# Minibinder variants against a Micromonospora helix-turn-helix protein

The target was a helix-turn-helix domain-containing protein from Micromonospora, possibly just one domain of it.

Target sequence: MSLSTGMAASVMPTEGAERRKAAAMEEFLVRHPLAAGEGVARLVSADGEEVEVPAQMFDVLHQISAMLARGDGVAISAISRELTTTEAARLLGMSRPTLVRLLENGSIASHRVGSHRRLFLRDVLAFRQRQMEERRKSYEALMWESDALGFTDDV

The starting design was a 93-residue minibinder: PSLFERFLEAARKAVAELRKLLGKPLTKEDKQKLTDLFMVAQEILSHKAAEGEEVHETFTTMLQQAGEGAEPRLAEFTLKYVNGVVSLDPEVQ

The site comprised the target's helical stretch from Arg128 to Phe151 and a patch around Arg90 to Ser95, faced by binder helices 1 and 2. Below, residues numbered 90 or higher belong to the target, and all others to the binder. Every structure and binding effect here was computed, and none was measured.

## L8Q + R12L + A16Q

In helix 1, Leu8 packed against Ser138, Tyr139 and Leu142, Arg12 touched Leu142 and paired with Glu145, and Ala16 had no steady partner. Judged against the starting design, the variant had diminished predicted binding. Both glutamines only grazed the target, while Leu12 met Leu142 and Ser146. Losing nonpolar packing and a salt bridge probably explained the decline.

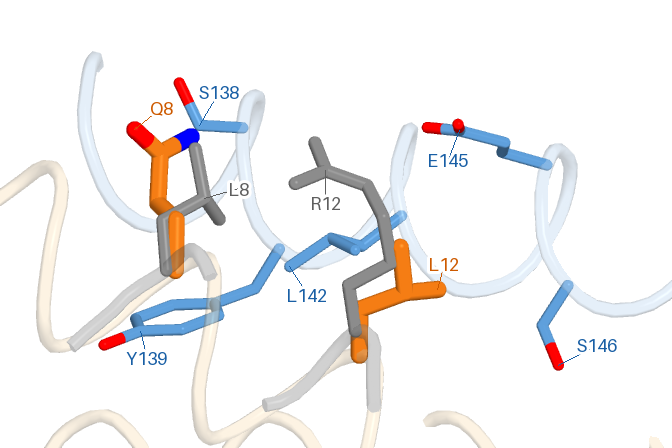
R12L and L8Q near Ser138, Tyr139, Leu142 and Glu145, with old side chains gray, new ones orange and target residues blue. Throughout, dashed lines are the polar contacts of just the one model drawn; only those that persist from model to model count as bonds in the text.

## F7L + Q42D + A50L

Phe7 brushed Tyr139. In helix 2, Gln42 lay against Arg135 and hydrogen-bonded to Tyr139, and Ala50 touched Met94. The variant performed on par with the starting design in the prediction and was not kept. Asp42 added a salt bridge to Arg135 while Leu50 lost Met94, changes that may have cancelled.

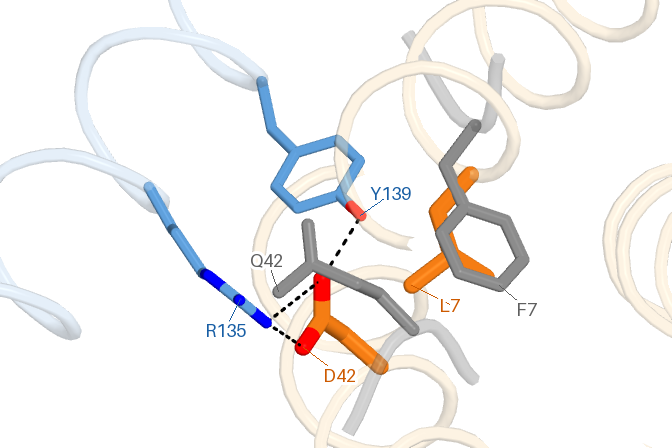
Q42D and F7L beside Arg135 and Tyr139.

## A11F + M39E

Ala11 rested on Tyr139, and Met39, in helix 2, lay among Met132, Arg135, Arg136 and Tyr139. The predicted call was sharply reduced binding. No reliable complex emerged. Phenylalanine may have crowded Tyr139, or glutamate may have suited methionine's greasy niche poorly.

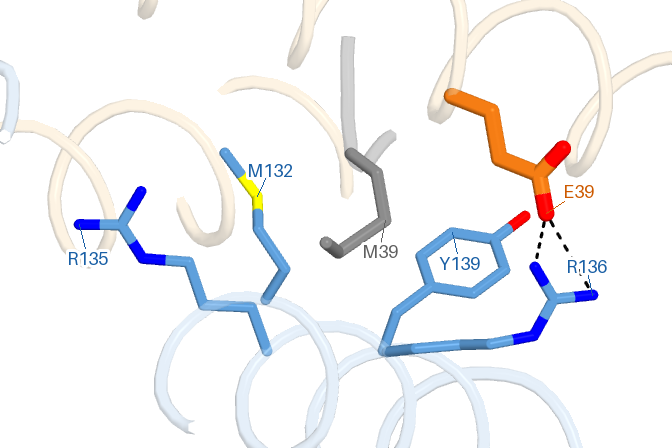
M39E with Met132, Arg135, Arg136 and Tyr139.

## R19K + E43R + S46L

Arg19 bonded to the Ser146 backbone and paired with Asp147, Glu43 paired with Arg128, and Ser46 skimmed Gly93. With these mutations, binding was expected to weaken. Lys19 retained both partners and Leu46 added little, but Arg43 found no steady contact. Reversing the charge opposite Arg128 was the likeliest cost.

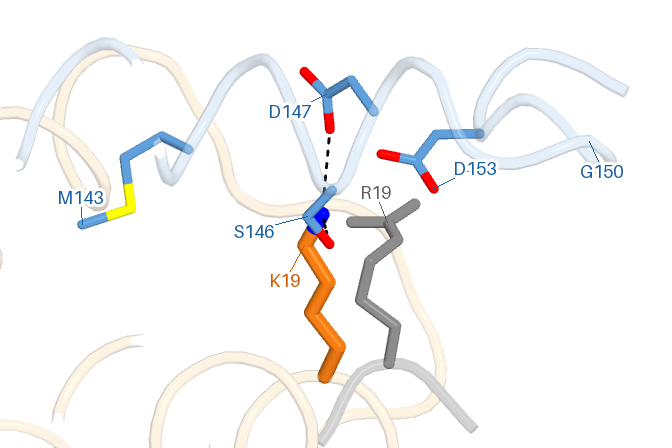
R19K near Ser146 and Asp147.

## E43D + H47E

Glu43 formed its Arg128 salt bridge, while His47, further along helix 2, touched Gly93 and bonded to the Leu91 backbone. Modelling suggested poorer binding. Asp43 merely brushed Met132, and Glu47 disengaged. Aspartate preserved the charge but was probably too short to reach Arg128.

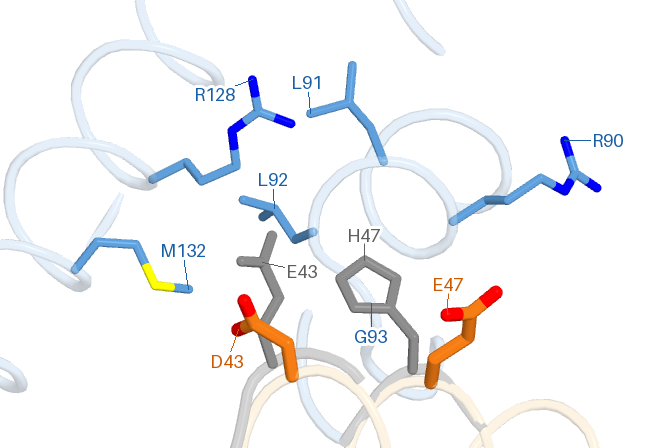
H47E and E43D with Leu91, Gly93, Arg128 and Met132.

## F7M + R19N + Q32E

Phe7 and Gln32 lightly touched Tyr139 and Arg136, respectively, and Arg19 held Ser146 and Asp147. Against the starting design, the predicted advantage went to the variant, which became the best design so far. Asn19 gave up the salt bridge but bonded to the backbone of Ser146 and Leu149 and packed on Phe151. Arg12, Val15 and Ala16 also reached Leu149. With Met7 and Glu32 barely involved, the shorter residue at 19 plausibly let helix 1 settle closer.

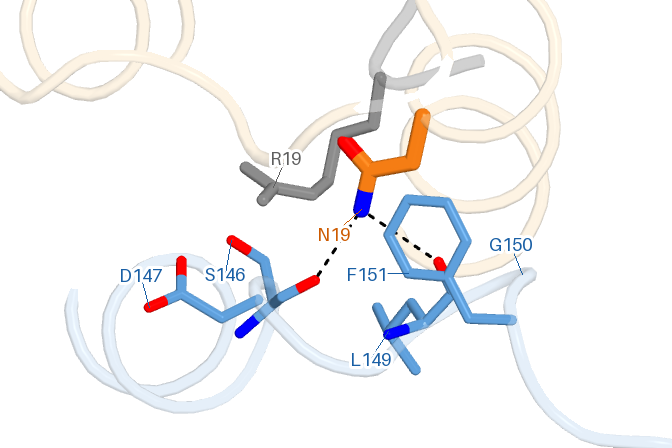
R19N among Ser146, Asp147, Leu149 and Phe151.

## K31R + A50P

In helix 2, Lys31 touched Met143 and paired with Asp147, and Ala50 sat against Gly93 and Met94. Judged against the best design so far, the pair conferred diminished predicted binding. Arg31 kept its partners and added Trp144, but Pro50 lost contact, and helix 1 loosened at Ser138 and Leu149. Proline, lacking a backbone NH, may have distorted helix 2.

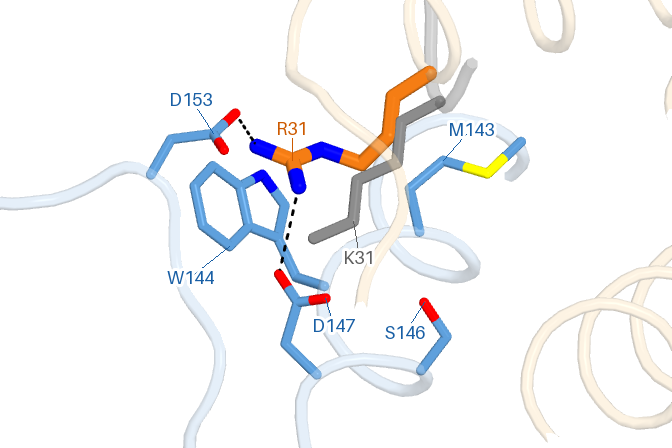
K31R beside Met143, Trp144 and Asp147.

## F4Y + T35S + M39Q

Phe4, early in helix 1, packed against Arg135, Ser138 and Tyr139. Thr35 touched Arg136, and Met39 occupied its niche. The variant performed far worse than the best design so far in the prediction. The binder shifted: Tyr4 bonded to Ser138, Gln39 to the Met132 backbone, and both left Tyr139, while Ser35 met Tyr139 and Glu140. Hydrogen bonds apparently could not replace nonpolar packing.

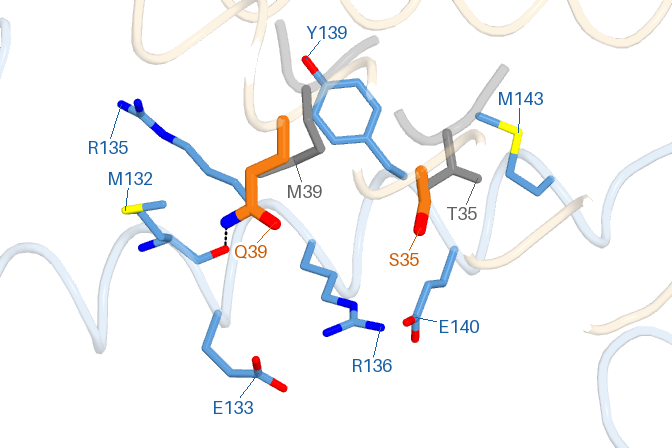
M39Q and T35S with Met132, Arg136, Tyr139 and Glu140.

## F4Y + M39D + Y81L

Phe4 and Met39 both packed on Arg135 and Tyr139, and Tyr81, in a strand, grazed Tyr139. The predicted call was greatly reduced binding, with no dependable placement of the binder. Every polar replacement of Met39 had fared badly, suggesting a need for hydrophobic bulk, though none was tested alone.

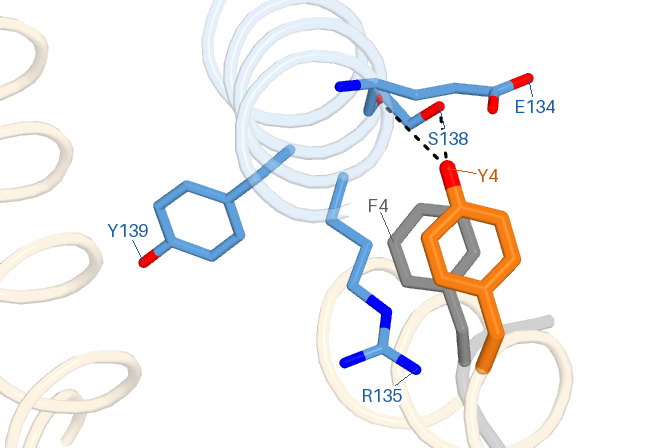
F4Y near Arg135, Ser138 and Tyr139.

## T35I + Q42Y

Thr35 touched Arg136, and Gln42 lay against Arg135 and bonded to Tyr139. With these mutations, binding was expected to strengthen, and the variant became the best design so far. Ile35 spanned Arg136, Tyr139, Glu140 and Met143, whereas Tyr42 kept only Arg135. Glu43 gained a salt bridge to Arg135, although Ala50 lost contact. Isoleucine, branched like threonine but larger and nonpolar, probably filled the space between target helix turns better.

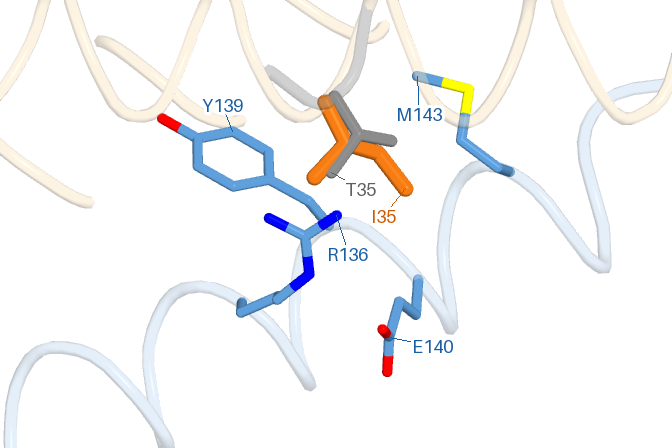
T35I against Arg136, Tyr139, Glu140 and Met143.

## A16W + K24Y + I35Q

Ala16 packed on Leu149, the loop residue Lys24 brushed Phe151, and Ile35 reached from Arg136 to Met143. Modelling suggested much poorer binding. The binder moved, and neither new aromatic found a steady partner. Gln35 bonded to Glu140 and the Arg136 backbone but lost Met143, while Phe4 and Ala11 left Tyr139. A polar residue at 35 may have unsettled the central packing.

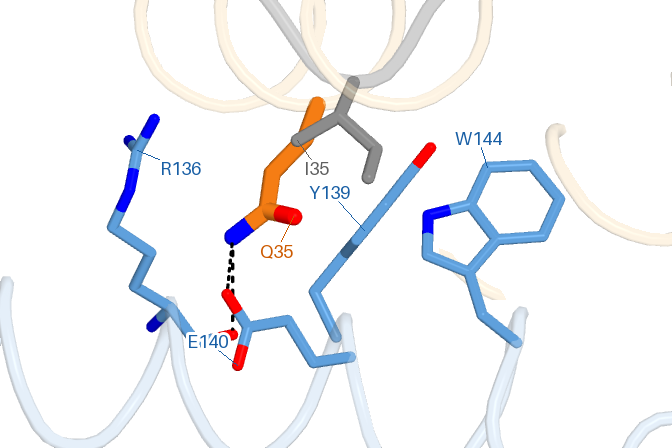
I35Q near Arg136, Tyr139 and Glu140, with the old binder laid onto the new pose.

## A16L + E32D + S46G

Ala16 touched Leu149, Glu32 skimmed Arg136, and Ser46, in helix 2, lay against Gly93. The predicted advantage stayed with the best design so far. All three replacements made only glancing contact, and Asn19 lost its hydrogen bonds to the target backbone. Leucine may have nudged helix 1 away, or glycine may have destabilized helix 2.

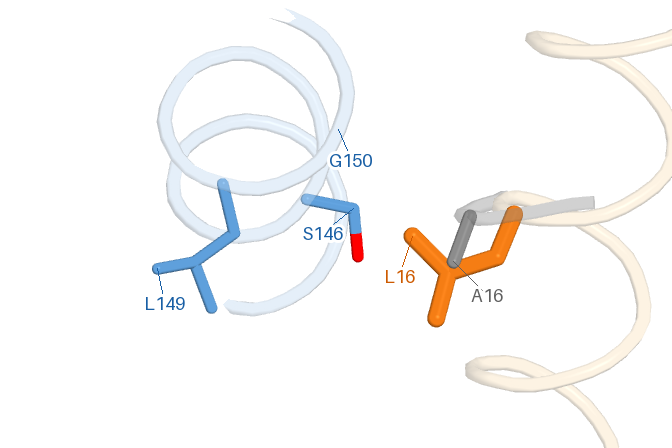
A16L beside Ser146, Leu149 and Gly150.

## F4H + P25K + E32N

Phe4 packed against Arg135, Ser138 and Tyr139, the loop residue Pro25 covered Asp147 and Phe151, and Glu32 grazed Arg136. Judged against the best design so far, the mutations lowered predicted binding. Like tyrosine earlier, His4 bonded to Ser138 and left Tyr139. Lys25 bonded to the Asp147 backbone, but it and Asn19 both lost Phe151. Reduced packing on the two target rings was a plausible cause.

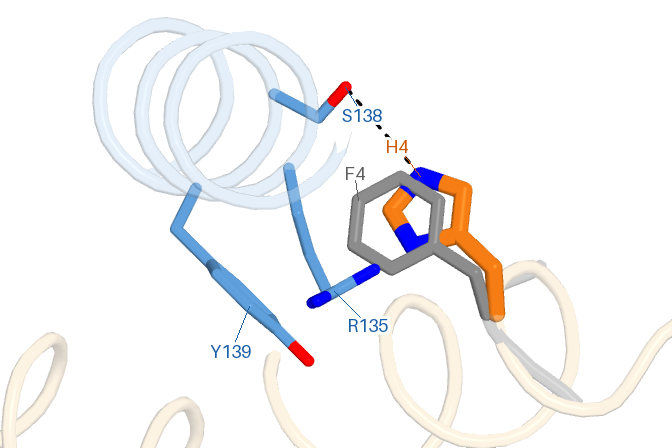
F4H with Arg135, Ser138 and Tyr139.

## R12L + P25A + I35K

Arg12 touched Leu142, Pro25 lay on Asp147 and Phe151, and Ile35 sat between Arg136 and Met143. The variant was predicted to perform far worse than the best design so far, and yielded no trustworthy complex. Lysine may have placed a charge in a largely nonpolar spot beside the positive Arg136.

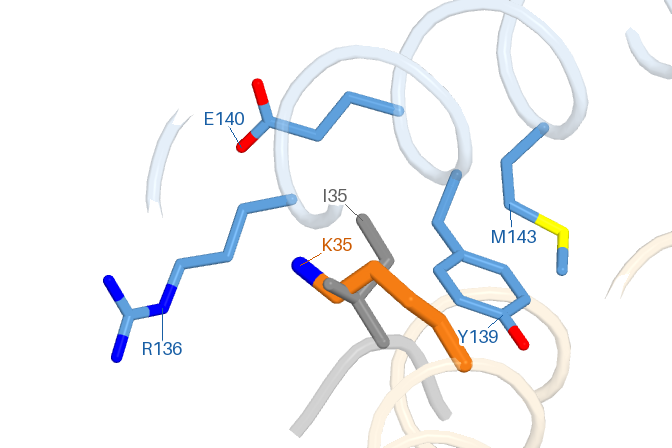
I35K with Arg136, Tyr139, Glu140 and Met143.

## A16K + Y42M + A66K

Ala16 touched Leu149, Tyr42 lay against Arg135, and Ala66, in a loop, had no steady partner. The predicted call was enhanced binding, and the variant was kept. Met42 stayed on Arg135, and neither lysine engaged the target. Helix 2 gained contacts with Tyr139, Met132 and Met94, while helix 1 lost some. The contacts did not clearly explain the improvement.

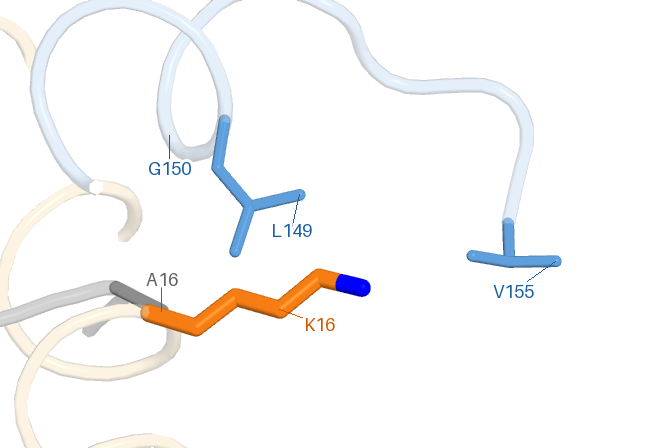
A16K near Leu149, Gly150 and Val155.

## The resulting design

That last variant was the best overall, with a confidently modelled interface and far better predicted binding than the start. It carried F7M + A16K + R19N + Q32E + T35I + Q42M + A66K.

Final sequence: PSLFERMLEAARKAVKELNKLLGKPLTKEDKEKLIDLFMVAMEILSHKAAEGEEVHETFTTMLQQKGEGAEPRLAEFTLKYVNGVVSLDPEVQ

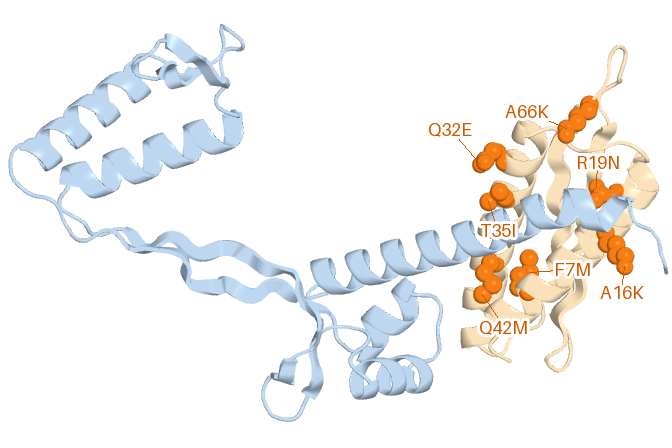
The final complex, with the target pale blue, the binder pale orange and side chains that differ from the start as orange spheres.

## What the target wanted

Because mutations came in groups, single-position preferences remained inferences. The predictions favored nonpolar packing around the target's Tyr139 and Met143, supplied chiefly by the binder's Phe4, Leu8, Val15, Leu34, Ile35, Phe38 and Met39. Around that core, they favored complementary charges: Arg12 for Glu145, Lys31 for Asp147, and Asp36 and the long Glu43 for the target's arginines. Asn19 appeared to suit the Phe151 end, and His47 and a small Ala50 the patch around Gly93. Position 42 accepted varied side chains.

The predictions argued against polar or charged replacements at 4, 8, 35 and 39, shortening or reversing the charge of Glu43, and proline or glycine in helix 2. New hydrogen bonds generally did not make up for lost central packing.